Target: small ribosomal subunit protein uS17 from Pelobacter propionicus, MSERGHRRTQNGVVVSDKMDKTVVVKVDRLIKHPVYNKYIKRSAKYKVHDENNVCKIGDRVQIIECRPLSKDKRWNLKQISN

Starting antibody Fv (H: heavy, L: light, each numbered sequentially; target residues are unprefixed): VH: QVQLQESGPGLVKPSETLSLTCTVSGGSITDRNFGWGWIRQPPGKGLEWIGSIYYNGRTKYNPSLKSRVTISVDTSKNQFSLKMNSMTAADTAVYYCARETVYGFEDDPEPRGDGFDYWGQGTLVTVSS VL: QSALTQPPSVSGAPGQRVAISCTGSSANIDDGNPVHWYQQLPRTAPKLLIYGENIRPSGVPDRFSGSQSGTSASLVITGLQPEDEADYFCQSTDFETYASVFGTGTKVTVL

Structure prediction before any mutation:
Amino acid sequence: MSERGHRRTQNGVVVSDKMDKTVVVKVDRLIKHPVYNKYIKRSAKYKVHDENNVCKIGDRVQIIECRPLSKDKRWNLKQISN
Amino acid sequence: QVQLQESGPGLVKPSETLSLTCTVSGGSITDRNFGWGWIRQPPGKGLEWIGSIYYNGRTKYNPSLKSRVTISVDTSKNQFSLKMNSMTAADTAVYYCARETVYGFEDDPEPRGDGFDYWGQGTLVTVSS
Amino acid sequence: QSALTQPPSVSGAPGQRVAISCTGSSANIDDGNPVHWYQQLPRTAPKLLIYGENIRPSGVPDRFSGSQSGTSASLVITGLQPEDEADYFCQSTDFETYASVFGTGTKVTVL
Repeated sequence: MSERGHRRTQNGVVVSDKMDKTVVVKVDRLIKHPVYNKYIKRSAKYKVHDENNVCKIGDRVQIIECRPLSKDKRWNLKQISN
Repeated sequence: QVQLQESGPGLVKPSETLSLTCTVSGGSITDRNFGWGWIRQPPGKGLEWIGSIYYNGRTKYNPSLKSRVTISVDTSKNQFSLKMNSMTAADTAVYYCARETVYGFEDDPEPRGDGFDYWGQGTLVTVSS
Repeated sequence: QSALTQPPSVSGAPGQRVAISCTGSSANIDDGNPVHWYQQLPRTAPKLLIYGENIRPSGVPDRFSGSQSGTSASLVITGLQPEDEADYFCQSTDFETYASVFGTGTKVTVL
């Protein structure tokens, strides 16, 4: 499971940019429910390091796993995909 | 059919530790699709989540209770347990164990809880001197 | 920290439609972070009634339905029956703490 590579990437949308050098990115996935066998949408939100404060709410971004920069921040901005 | 059954003392003295066990039958406590939670309900009041334990041993606790709660698993008995320290009269409640549906993302395998589909019948715990 | 907000009670005559609101915040109710509903009959354990995306577990009548928009959700009971008199709770998961959060509960009374 966690051994697919050394750094994982995800795509999402910036939903908050209120913090200095940190944005919140929402990542959506379709998952198959193990009991009901239906595909359902589920989301996760990540605190993402934005060193240069370049992200704005609504931006589509790619994020990349990094070593923890703080308790809740283990993702870096890789690129803006607008 | 998955069934859950709470067991433990119905009476606890103030300041002592509550210890409850939930026995799971009809399914495996190590199934990656599920987590195992404790929820309580004071008489005549609402539901309060206490905490959950997941297939990878990860626990998550209600922040307001975290300092005095421990949830653990005994896979050989297909059981999970609740310990809650420093009980007071405010902790008098019916305590439920429940199975929680779990999802994770392939790119982020942290288990995430997603609703409680099977519940035990509950056990009343009274805190009284 | 705080519970999801529900009205304390709603009532209706048999055959009528009642709706129960569940209000939260973007931290706990959002598209992709659904609300689940539980029915608790008197002196019984809660039972999962509606699983997100309006999924009814086996045995739940189709007169029960759920919907969700923004940071709010609603449980609707059509064709209200005497056996629907119970407490109803919503529940979701907080995005930041991963804590399960229950609603304050709604007593449904059948007149």

All structures and binding effects described here were inferred by computation, not observed.

## Mutant 1

H:R32->K, H:Y103->R and L:G32->A were together predicted to weaken binding relative to the starting design, the first reference. In CDR-H3, tyrosine had packed on I31 and R42, whereas arginine put a probably repulsive positive charge beside R42. Alanine in CDR-L1 touched S43, A44 and K45 but lost glycine's backbone hydrogen bond to S43. The pose shifted, breaking salt bridges to R29 and K26.

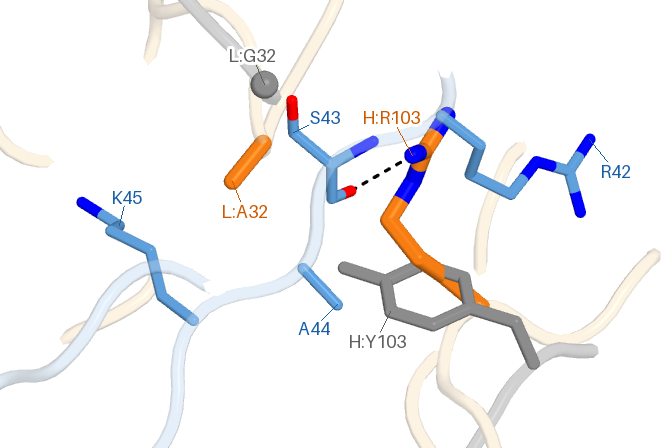
H:Y103->R and L:G32->A are shown by R42, S43, A44 and K45, with old side chains gray, new ones orange and target residues blue. In every panel, a dashed line is a polar contact in that particular model; a bond that most other predictions lack is treated as absent in the text.

## Mutant 2

L:D31->P with L:F95->L left predicted binding about unchanged, and the reference stayed. Proline gave up a salt bridge to K41 and a backbone hydrogen bond to K26, seemingly at little cost. Leucine in CDR-L3 lost A44 but still covered S43 and K45, suggesting that an aliphatic side chain could serve there.

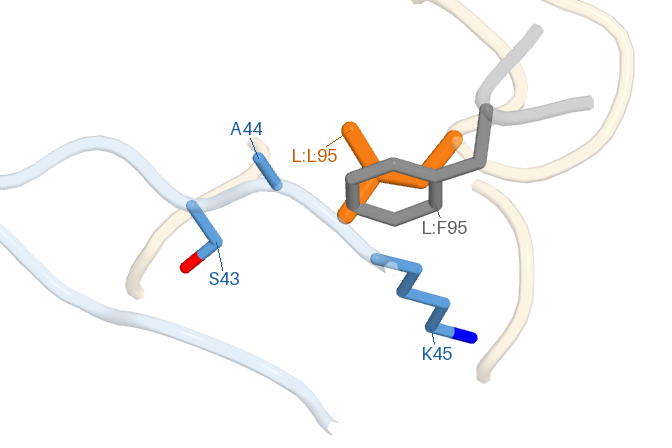
L:F95->L is shown with S43, A44 and K45.

## Mutant 3

The calculation disfavored L:S26->F with L:F95->S. L:S26 had only grazed K45, and phenylalanine found no lasting partner. The larger change was at L:95, where serine was probably too small to cover the strand from S43 to K45 and barely reached K45.

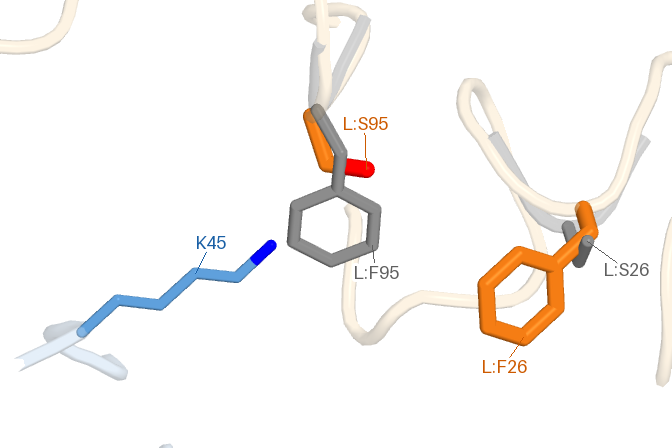
L:F95->S and L:S26->F are shown near K45.

## Mutant 4

H:D108->K, L:S26->L and L:G32->K were inferior by the score. H:K108 still packed on Y46, and L:L26 made no steady contact. L:K32 formed a salt bridge to D28, but the backbone bond to S43 vanished, as did the hold of L:D31 on the K26 backbone. Disturbing CDR-L1 may have outweighed the new charge pair.

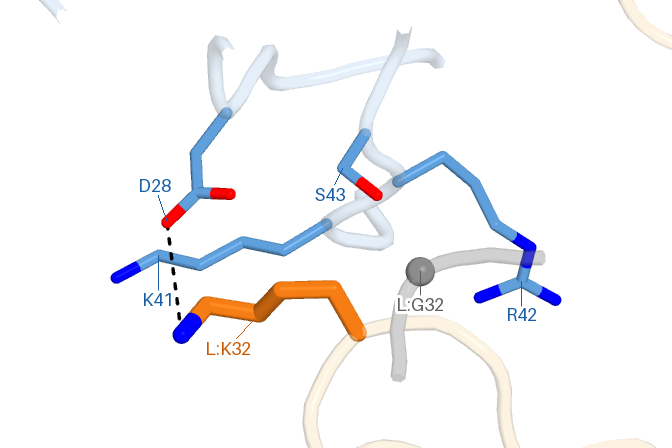
L:G32->K is shown with D28, K41, R42 and S43.

## Mutant 5

Combining H:F105->Y, L:P34->D and L:I55->L was predicted to weaken binding greatly. H:F105 had lain across V27, R29, R42, S43 and A44. Tyrosine touched only R29, I31 and A44, perhaps because its hydroxyl fitted poorly. L:L55 lost Y36 and scarcely met K38, and a new salt bridge from L:D34 to R42 did not compensate.

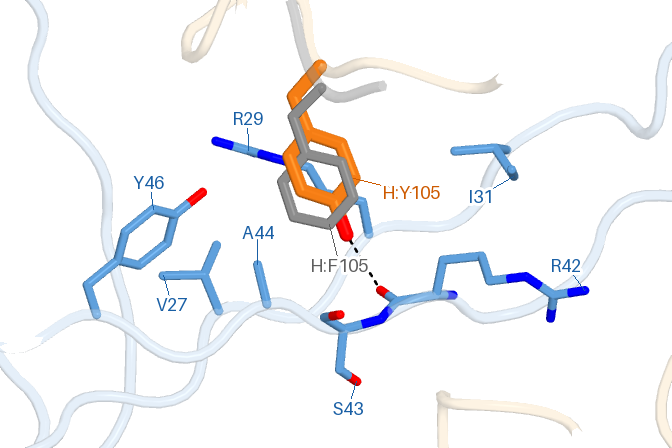
H:F105->Y is shown among V27, R29, I31, R42, S43, A44 and Y46.

## Mutant 6

H:D107->L, H:D108->L, H:D114->Q and L:P34->Y were strongly disfavored by the calculation, which could not place the antibody reliably. The three CDR-H3 aspartates had engaged R29, Y46 and R42, respectively. Removing so much negative charge opposite a basic surface was a plausible cause, although tyrosine might also have crowded R42.

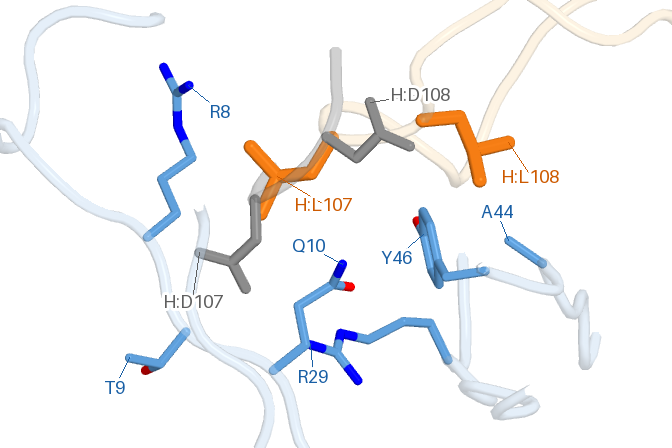
H:D107->L and H:D108->L are overlaid on the earlier pose near R8, Q10, R29 and Y46.

## Mutant 7

H:R32->N, H:E106->P and H:D114->L proved far inferior by the score, with no dependable pose. Of the original residues, only H:D114 had made a substantial contact, its salt bridge to R42. Two acids were removed, and proline may have distorted CDR-H3, but these effects could not be separated.

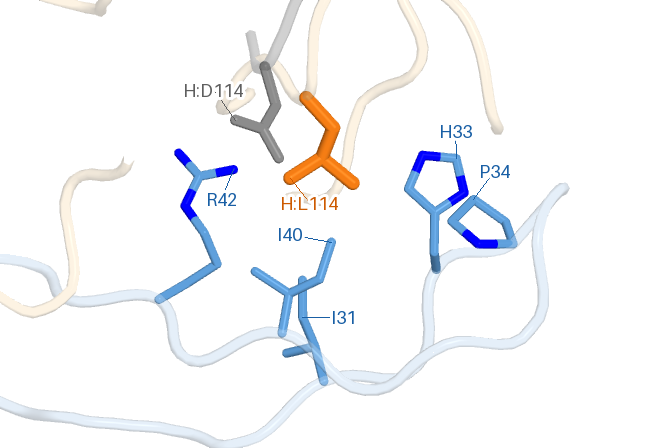
H:D114->L is shown with I31, H33, P34, I40 and R42.

## Mutant 8

H:N33->D, H:Y103->F, L:D30->E and L:E96->F were predicted to strengthen binding, and this mutant became the reference. H:D33 still packed on P34, H:F103 kept I31 and R42 while losing a hydrogen bond to S43, and L:E30 preserved the salt bridges to K26 and K45. The clearest gain was at L:96, where a glutamate without steady contacts gave way to a ring lying on V24, K45 and K47. The long aliphatic stems of lysines can suit such packing, though this edit was not tested alone.

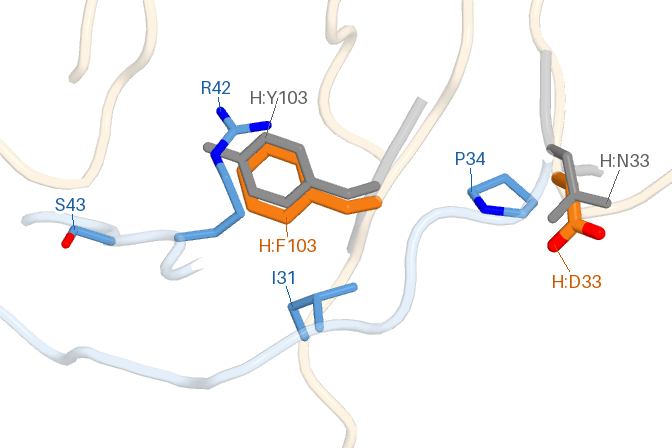
H:Y103->F and H:N33->D are shown with I31, P34, R42 and S43.

## Mutant 9

The calculation disfavored H:G104->L, L:S26->Y, L:E30->Y and L:Y51->L. L:Y30 touched K26 but could not replace the two salt bridges, and L:Y26 lost a backbone bond to K45. Leucine at framework position L:51 kept H33 and Y36 but dropped I40, while H:L104 found no partner. L:F96 also slipped off both its lysines.

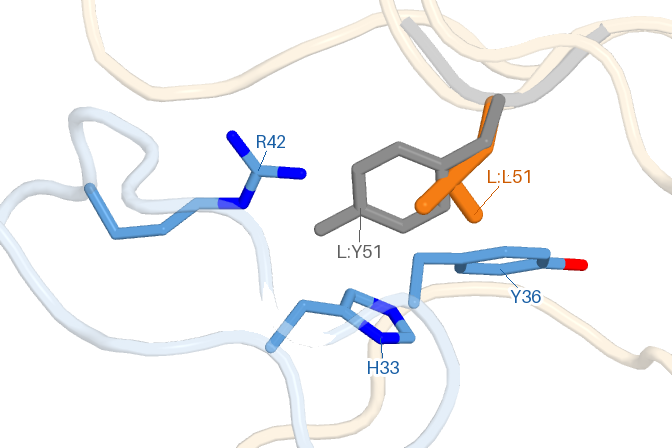
L:Y51->L is shown with H33, Y36 and R42.

## Mutant 10

Predicted binding weakened sharply with H:F103->E and H:R112->Y, and the pose became uncertain. H:F103 had packed on I31 and R42, and H:R112 had hydrogen-bonded to Y46. Like the earlier arginine, glutamate at H:103 probably made a poor substitute for a ring against I31, even with R42 nearby.

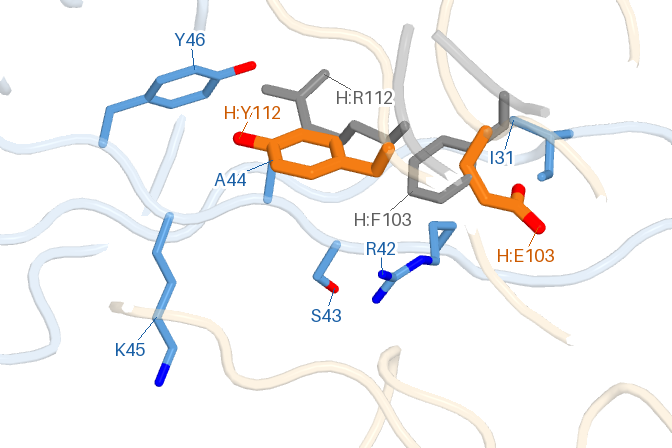
H:F103->E and H:R112->Y are shown near I31, R42, S43 and Y46.

## Mutant 11

H:Y54->F with H:E100->I was superior by the score, and both edits were carried forward. Neither position touched the target steadily, before or after. Elsewhere H:D108 gained a salt bridge to R8, while H:D114 lost its bridge to R42. The contacts did not explain the gain, which may have reflected loop packing within the antibody.

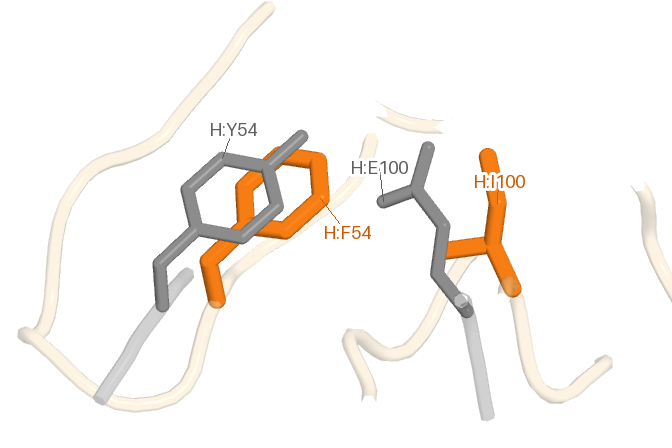
H:Y54->F and H:E100->I are shown with no target residue close enough to draw.

## Mutant 12

H:F105->D, L:P34->D, L:Y51->G and L:F95->L were heavily disfavored by the calculation. H:D105 traded the ring's broad footprint for a salt bridge to R29, and L:G51 lost H33 and nearly all contact with Y36. L:D34 paired with R42, and L:L95 still covered S43 and K45. The added charge pairs apparently could not make up for the lost aromatic packing.

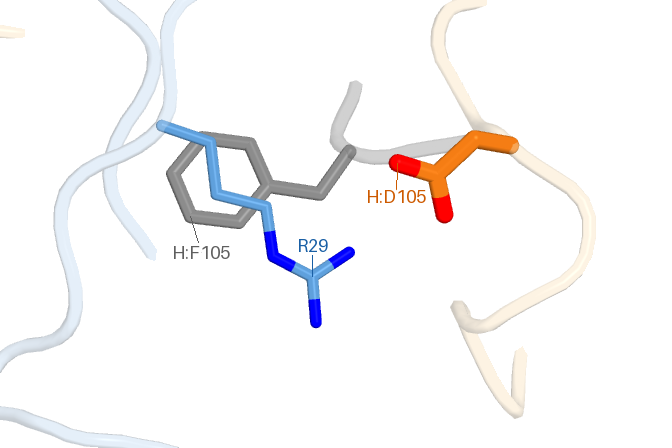
H:F105->D is shown with R29.

## Mutant 13

H:D31->N, H:K60->Y and L:E30->D were predicted to strengthen binding, giving a new reference. Neither heavy-chain position had steady target contacts. The restored L:D30 kept both lysine salt bridges, packing on K45 instead of K26. Since H:D108 lost its bonds to R8 and Y46, the contacts offered no clear reason for the improvement.

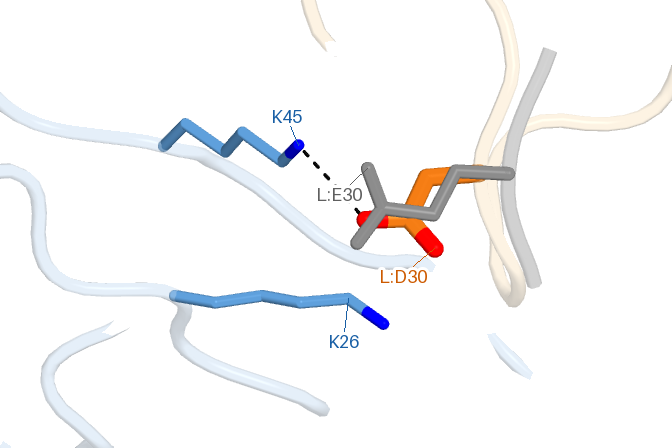
L:E30->D is shown with K26 and K45.

## Mutant 14

By the score, H:R112->W, L:P34->Q and L:I55->Y were far inferior. Tryptophan removed a like charge beside R42 but also lost arginine's hydrogen bond to the S43 backbone. L:Q34 added bonds to K41 and R42, and L:Y55 added contact with K38. Losses elsewhere, including the bond from H:D114 to H33, only partly explained so large a drop.

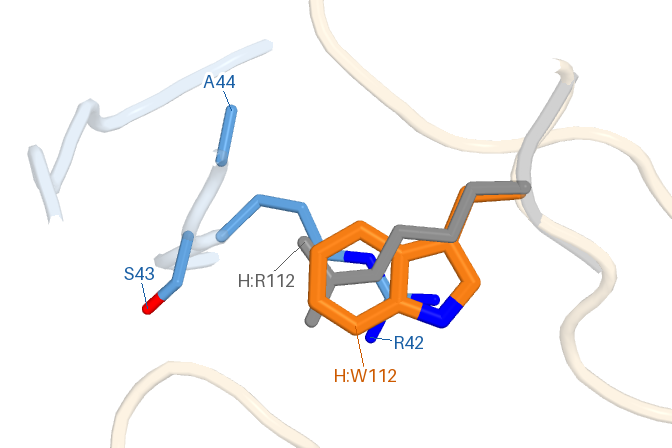
H:R112->W is shown with R42, S43 and A44.

## Mutant 15

H:N31->D, H:F103->Y, L:F96->E and L:T97->S were predicted to weaken binding markedly. H:31 and L:97 stayed clear of the target. H:F103 had by then spread over I31, H33, P34, I40 and R42, but tyrosine kept only I31 and R42. L:E96 exchanged its packing for a salt bridge to K47 and lay near the like-charged D72. Both phenylalanines may therefore have mattered.

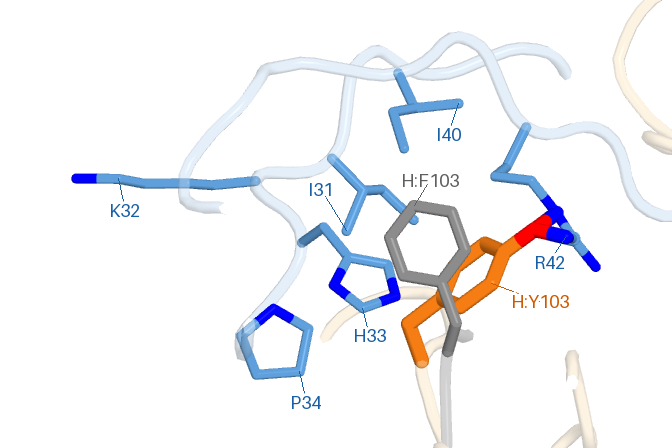
H:F103->Y is shown with I31, H33, P34, I40 and R42.

## Mutant 16

The calculation strongly disfavored H:F105->Y, H:P109->G and L:D31->N. The pose shifted, leaving H:Y105 just brushing A44 and K45, and L:N31 without aspartate's bonds to K26, K41 and S43. CDR-H1 left P34 and V35. Glycine may have loosened CDR-H3, compounding an ill-fitting tyrosine.

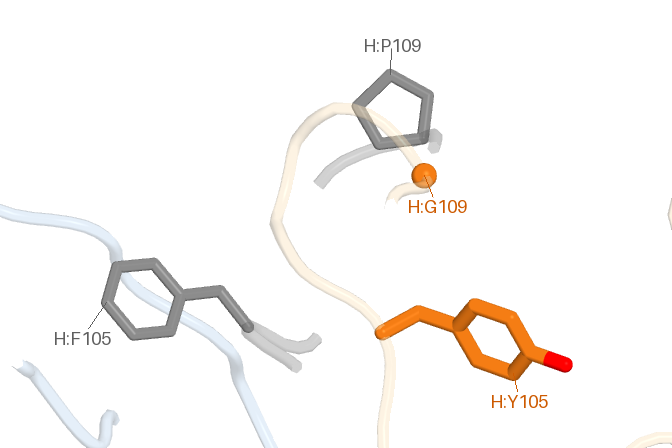
H:F105->Y and H:P109->G are shown with no target residue within drawing range.

## Mutant 17

H:D33->N, H:F105->Y and L:G32->Y came out much inferior by the score. H:N33 lost P34, and H:Y105 retained only R29 and I31. L:Y32 packed on D28, K41 and R42 but, like alanine and lysine before it, lacked glycine's backbone bond to S43.

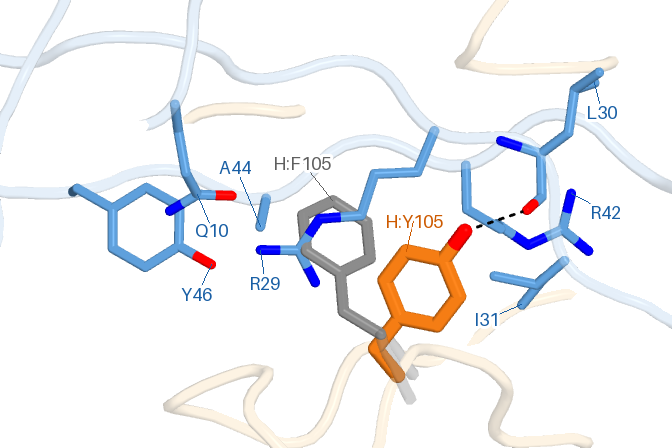
H:F105->Y is shown near R29, I31, R42, A44 and Y46.

## What the predictions favored

Mutant 13 was the best design, far superior to the start by the score and confidently posed: VH: QVQLQESGPGLVKPSETLSLTCTVSGGSITNRDFGWGWIRQPPGKGLEWIGSIFYNGRTYYNPSLKSRVTISVDTSKNQFSLKMNSMTAADTAVYYCARITVFGFEDDPEPRGDGFDYWGQGTLVTVSS VL: QSALTQPPSVSGAPGQRVAISCTGSSANIDDGNPVHWYQQLPRTAPKLLIYGENIRPSGVPDRFSGSQSGTSASLVITGLQPEDEADYFCQSTDFFTYASVFGTGTKVTVL

It carried H:D31->N, H:N33->D, H:Y54->F, H:K60->Y, H:E100->I, H:Y103->F and L:E96->F.

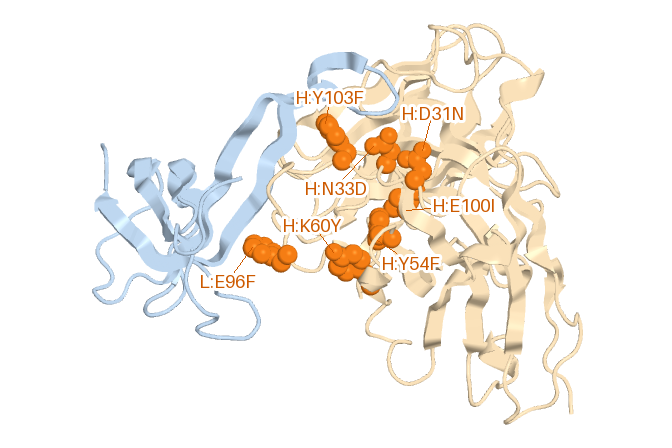
The final complex is shown with the target pale blue, the binder pale orange and side chains differing from the start as orange spheres.

The predictions favored hydrophobic rings on this basic target's strands: H:F105 over V27, R29, I31 and R42 to A44, H:F103 between I31 and R42, and L:F96 on V24, K45 and K47. L:95 suited phenylalanine or apparently leucine, and L:Y51 covered H33 and Y36. Around these, the preferred designs had acids, with aspartate or glutamate at L:30 for K26 and K45, H:D107 for R8 and R29, and H:D114 near H33 and R42. Glycine at L:32 preserved the backbone pairing with S43.

The calculation argued against trading those rings for charged or small residues, even for a salt bridge, and against stripping several acids from CDR-H3. Every mutant that replaced H:F105, even with tyrosine, or altered L:G32, L:P34, H:R112 or H:D114 was disfavored, although each carried other edits, so these remained inferences about individual positions.